User: The target is an ankyrin repeat domain-containing protein from Actinomycetes.

Target sequence: MTDSDLSVLRERADKGDKDAVGELIELAAELGDMDELRCLSDGGNVTATDLLIEMAGERGDLGELRRLSDAGNVTATDQLIELATEYGDLGELRRLADKGNATAAEQLAELTAE

Starting minibinder sequence: SGLRAEPVEIDDEEYVEALGYPVRAARLSSKTLAFTVRIDGKRAVVIFRYDEDGRLVLRIRYRYREYPELAERIVEEAIRRLRRRQ

Backbone model:
Amino acid sequence: MTDSDLSVLRERADKGDKDAVGELIELAAELGDMDELRCLSDGGNVTATDLLIEMAGERGDLGELRRLSDAGNVTATDQLIELATEYGDLGELRRLADKGNATAAEQLAELTAE
Amino acid sequence: SGLRAEPVEIDDEEYVEALGYPVRAARLSSKTLAFTVRIDGKRAVVIFRYDEDGRLVLRIRYRYREYPELAERIVEEAIRRLRRRQ
């Protein structure tokens, strides 16, 4: 009960079935299907967005977090800074600091200090 | 898992503070609710489904493996607070 169920749920959700949308989110989260969560997030589903952010953070997907951060998502920005700091991604931290993010500037200063 | 809770009615979304932590409760469908808990800059998403008796049964928890017992206590308290509003 996985991929074939996903296809059926997706078809129902496309037709506006709100129960199918909730079931699709639940199944996508179980399967770790970020593509499905992204589609639901793009459609405005807040829970799908929350799941997408946390899943991207868990997987170290800076690209996904950056996309959400650029769209104005504060949680995604916080996660992006955390991972960029962990990975030593100075370019990402500098980009955020140049946009006025004080936390990114602080992390950048710490990572470049001797 | 084994976590069960008394039902709570959520039309779209509700915000509540439980044990000092912010919680967003949202209806995903006629059968499922999602609680997002913010713990120390991280989030846990906890999804419940209604059973045949109308109680909430835990289905999925995401990322709160770092805080499993705490996240569950927060959600239980959030449910209690939301029920009191109703």

Model: All structures and outcomes here come from computation, not from experimental measurement.

User: Could the binder mutation T36→E give a tighter hold on the target?

Model: No, the predicted hold is far looser, so the starting design stays. Binder T36, on strand 3, hydrogen-bonds to target D50. The variant cannot be placed reliably, so its contacts are unknown, but a longer, negatively charged side chain would probably be repelled by that aspartate.

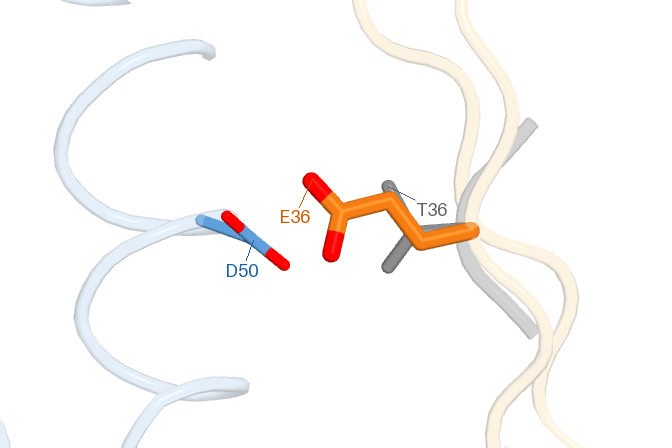
T36→E beside target D50, with the variant overlaid on the earlier pose, the old side chain in gray, the new one in orange and the target residue in blue. Only one of the repeated predictions is pictured each time, with dashes for its possible hydrogen bonds; a bond that most other predictions lack is treated as absent in the text.

User: Compared with the starting design, does I60→Y improve binding?

Model: Yes, predicted binding improves, and this becomes the best design so far. On binder strand 5, I60 lies against target E26 and E30, whereas the tyrosine rests on target A29 and L51. These nonpolar partners likely suit an aromatic ring better than the charged glutamates suit isoleucine.

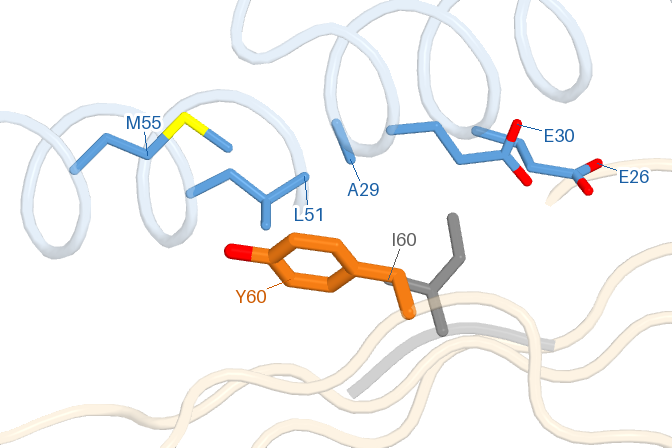
I60→Y with target E26, A29, E30, L51 and M55.

User: Does the T32→I + K42→R variant bind more tightly than the best design so far?

Model: Yes, far more tightly in the predictions, and both mutations carry forward. On strand 3, binder T32 only grazes target E26, while isoleucine packs against target E23 and E26. On strand 4, binder R42 keeps the lysine's salt bridge to target E82 and adds contact with target E54. Binder R49 also gains a salt bridge to target E23. Fuller packing and charge pairing may both help, but neither mutation can be credited alone.

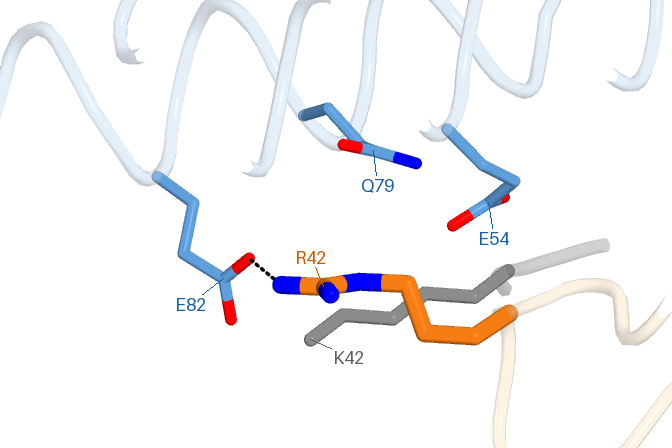
K42→R with target E54, Q79 and E82.

User: How does binding shift, if at all, with A34→S + R49→Y?

Model: Predicted binding shifts sharply downward, so neither is kept. On strand 3, serine turns binder A34's faint contact with target T47 into a hydrogen bond. On strand 4, binder R49 gives up salt bridges to target E23 and E26, and the tyrosine hydrogen-bonds and packs with E26 alone. Binder I32 and R59 also stop packing against that glutamate. Removing a positive charge from this acidic patch is a plausible cause, though the serine may contribute.

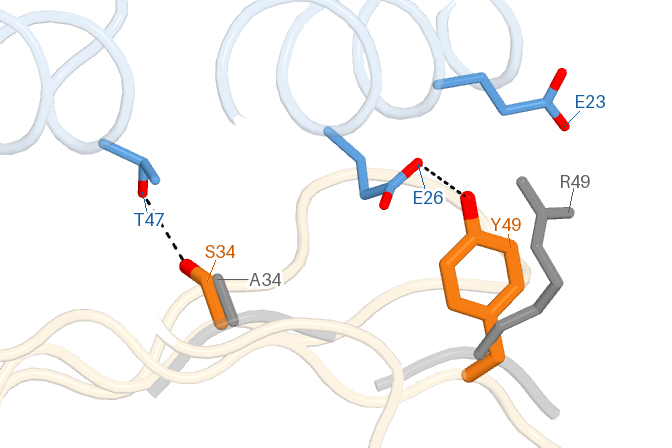
A34→S + R49→Y with target E23, E26 and T47.

User: Does R43→V make the association less stable?

Model: No, the modelled association becomes more stable, and V43 joins the best design so far. Binder R43, on strand 4, lies against target D50, E54 and T75, with a salt bridge to the first and hydrogen bonds to the others. Valine loses those polar links but keeps the packing and adds target I53. Binder V45 gains packing and a backbone hydrogen bond with target E54, and binder Y64 meets target E58. A compact, strand-favoring side chain may let this region sit more snugly against the target's helices.

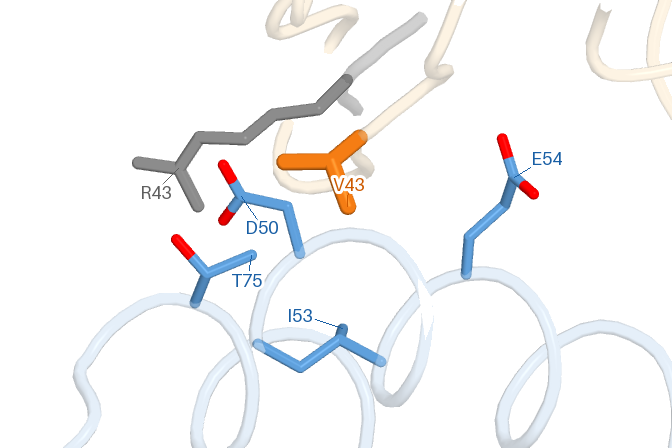
R43→V with target D50, I53, E54 and T75.

User: If we make R42→S, do we lose affinity?

Model: Yes, predicted affinity falls, so arginine stays. In the best design so far, binder R42 rests on target Q79 and forms a salt bridge with target E82. Serine hydrogen-bonds to that glutamine but cannot make the bridge, and binder V45, R59 and Y60 each lose some packing. The position seems to benefit from length and positive charge.

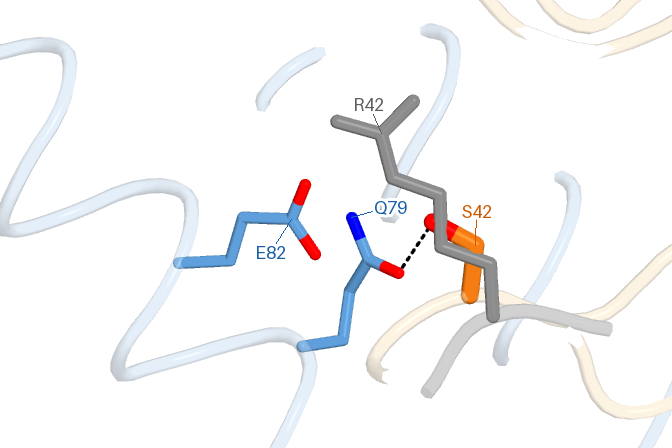
R42→S with target Q79 and E82.

User: Could Y62→I give the binder a tighter hold?

Model: No, the computed hold stays similar, and tyrosine is retained. This binder loop position lies against target E54 with either side chain, which suggests that the contact does not need an aromatic ring.

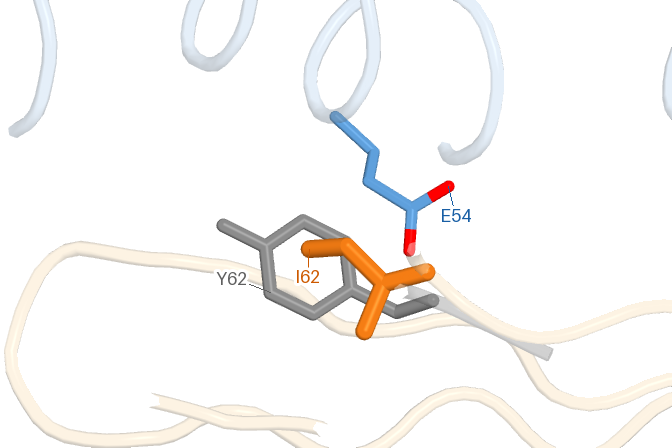
Y62→I with target E54.

User: Against the best design so far, does S30→Y improve binding?

Model: No, predicted binding is on a par, so serine remains. Binder S30, in a loop, hydrogen-bonds to target D19 through both backbone and side chain. Tyrosine keeps the backbone bond and replaces the other with packing. Either the exchange is roughly even, or the backbone bond may be what matters most.

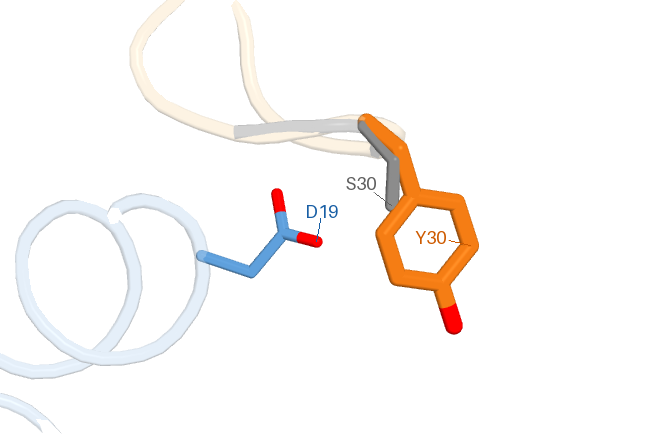
S30→Y with target D19.

User: Does the I47→Y + Y64→Q variant bind more tightly than the best design so far?

Model: No, it is predicted to bind far less tightly, and both mutations are dropped. Binder I47, on strand 4, touches target E26, and tyrosine extends that contact to target A29 and L51. In the loop, binder Y64 rests on target E58, while glutamine only brushes target E54, G57 and E58. Binder R38 and R42 gain contacts, but V43, R59 and Y60 lose packing against target I53, E26 and L51, respectively. The new ring may compete with binder Y60 for space, although the two mutations' effects cannot be separated here.

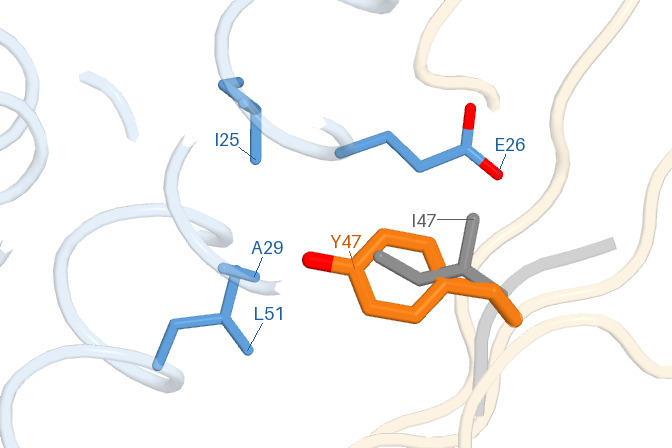
I47→Y with target I25, E26, A29 and L51.

User: Which way, if any, does binding shift with L28→P + R49→M?

Model: It shifts steeply downward in the predictions, and neither mutation is adopted. Binder L28, on strand 2, sits against target I25 and T47, while binder R49 pairs with target E23 and E26. No dependable arrangement of the complex emerges for the variant. Proline could distort the strand, and neutral methionine cannot form salt bridges, so either or both may be responsible.

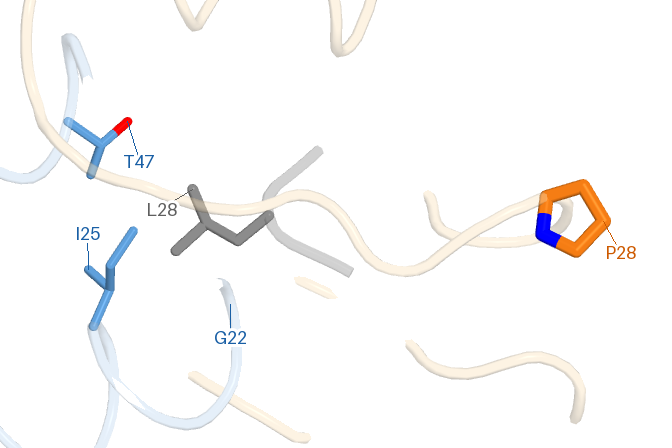
L28→P, overlaid on the earlier pose, with target G22, I25 and T47.

User: Does Y62→T make the association less stable?

Model: No, computed stability is about the same, and the best design so far is unchanged. Threonine keeps this binder loop's contact with target E54 and adds a hydrogen bond to target E58, while binder V45 loses its packing on target E54. As with isoleucine, a smaller side chain appears adequate here.

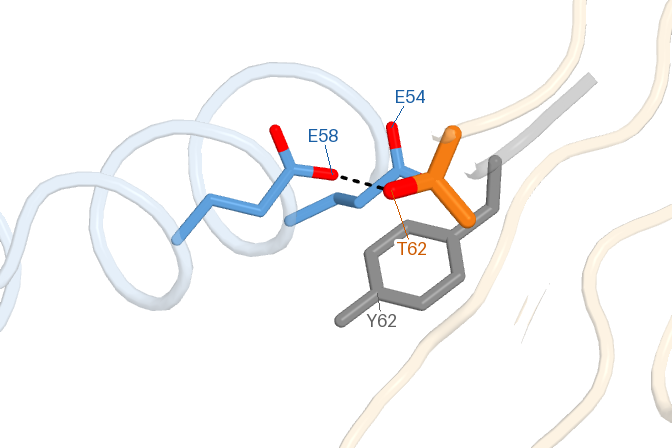
Y62→T with target E54 and E58.

User: If we make R59→K, do we lose affinity?

Model: No, predicted affinity is kept, though without a gain arginine stays. Binder R59, on strand 5, packs against target E26 and forms salt bridges with target E26 and E30. Lysine retains only the packing. Those particular bridges seem dispensable, perhaps because lysine still offers positive charge near the acidic surface.

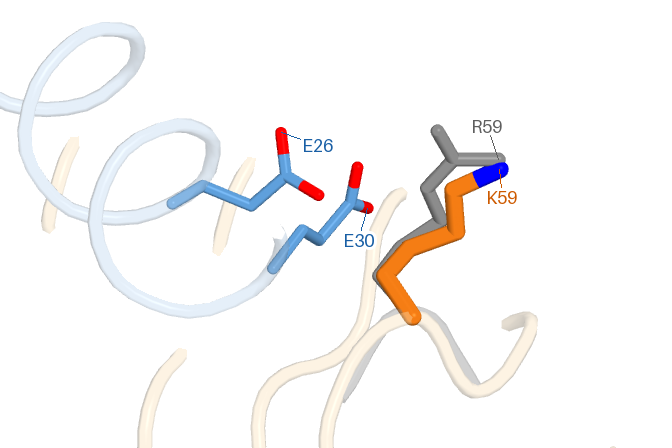
R59→K with target E26 and E30.

User: Could L28→R + A44→G tighten the binder's hold?

Model: No, the expected hold is much looser, so both are left out. Binder L28 packs against target I25 and T47, whereas binder A44, on strand 4, hardly reaches target E54. The variant's placement is too uncertain to describe new contacts. Arginine may put charge where a nonpolar side chain fits, and glycine may loosen the strand, but neither effect is isolated.

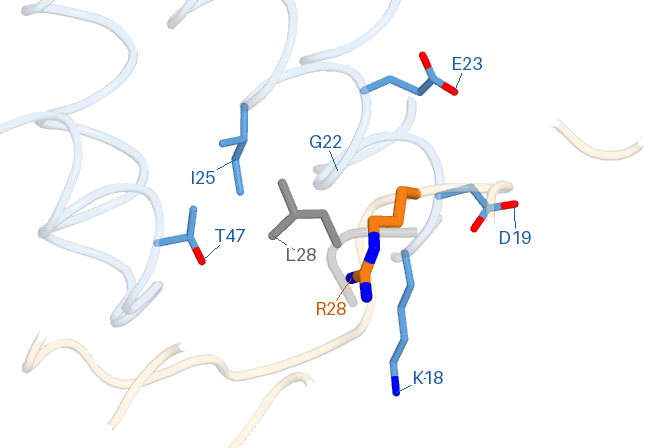
L28→R, overlaid on the earlier pose, with target K18, D19, G22, E23, I25 and T47.

User: Compared with the best design so far, does R65→T improve binding?

Model: No, modelled binding is comparable, and the mutation is not carried forward. Binder R65 forms a salt bridge with target E58 in the starting design, but this loop residue has no lasting target contact in the best design so far. Threonine has none either, which probably explains the tolerance, even though binder V45 loses packing against target E54.

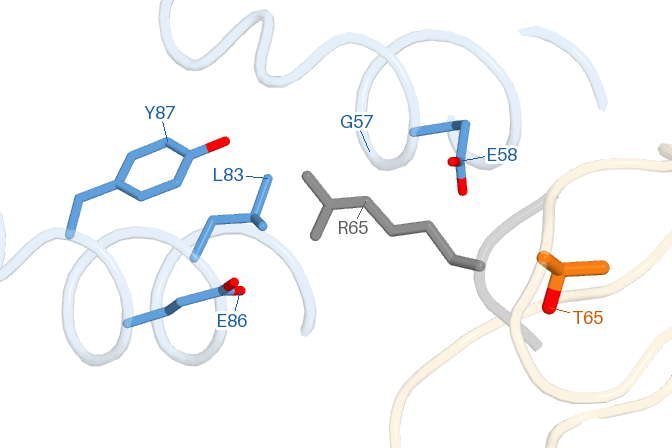
R65→T with target G57, E58, L83, E86 and Y87.

User: Does the R49→I variant bind more tightly than the best design so far?

Model: No, far less tightly by prediction, so arginine is kept. Isoleucine touches target E26 but loses the salt bridges to target E23 and E26. Binder R59 also loses its packing and its bridges to target E26 and E30, and added packing by binder R42, I47 and Y60 does not compensate. This single mutation suggests that charge at binder position 49 anchors the region, consistent with the paired variants carrying tyrosine or methionine there.

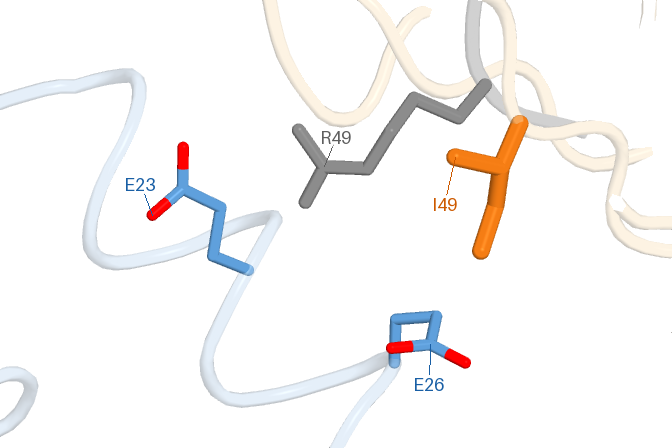
R49→I with target E23 and E26.

User: How does binding shift, if at all, with Y64→R?

Model: Predicted binding does not shift appreciably, and tyrosine stays. Binder Y64 rests on target E58, which arginine only skims, forming no salt bridge despite its opposite charge. Binder Y62 picks up contact with that glutamate, possibly compensating, while binder V45 loses packing against target E54.

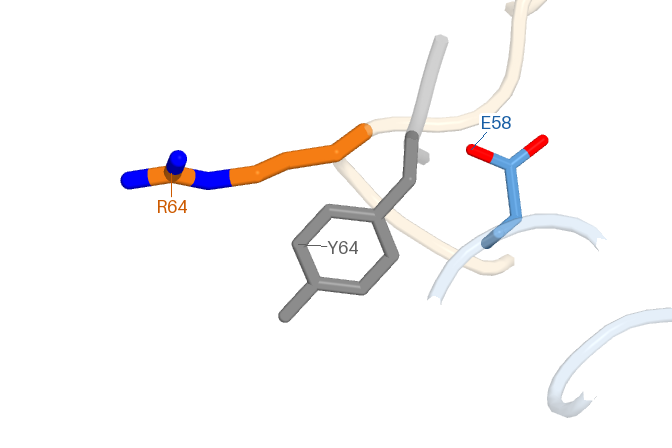
Y64→R with target E58.

User: Which design is best overall, and what does this target want from a binder?

Model: The best design carries T32→I + K42→R + R43→V + I60→Y. It is predicted to bind far better than the start, and its interface is modelled with confidence.

Final sequence: SGLRAEPVEIDDEEYVEALGYPVRAARLSSKILAFTVRIDGRVAVVIFRYDEDGRLVLRYRYRYREYPELAERIVEEAIRRLRRRQ

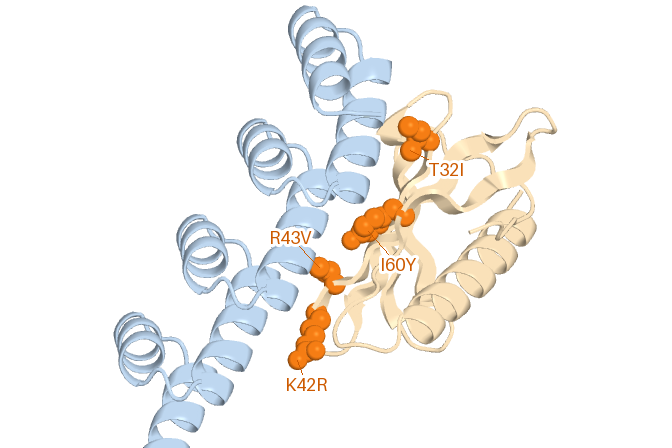
The whole final complex, with the target in pale blue, the binder in pale orange and the side chains that differ from the start as orange spheres.

The predictions favor a binder that meets these acidic helices with well-placed positive charges and close packing. The clearest charged positions are binder R49, facing target E23 and E26, and binder R42, reaching target E82. Charge does not help everywhere: at binder position 43, compact valine beside target I53 does better than arginine. Binder position 60 prefers tyrosine to isoleucine, lying against target A29, L51, E54 and M55 in the final design.

The favored design also keeps small, neutral T36 opposite target D50. Nonpolar side chains at binder L28, I32 and I47 look suitable, though that evidence comes only from paired mutations. Binder loop positions 30, 62, 64 and 65 tolerate the replacements tried, and position 59 accepts lysine.

The predictions argue against an acidic side chain at binder position 36, serine at 42 and uncharged replacements at 49. With less certainty about the individual causes, they also disfavor proline or arginine at 28, serine at 34, glycine at 44 and a bulky ring at 47.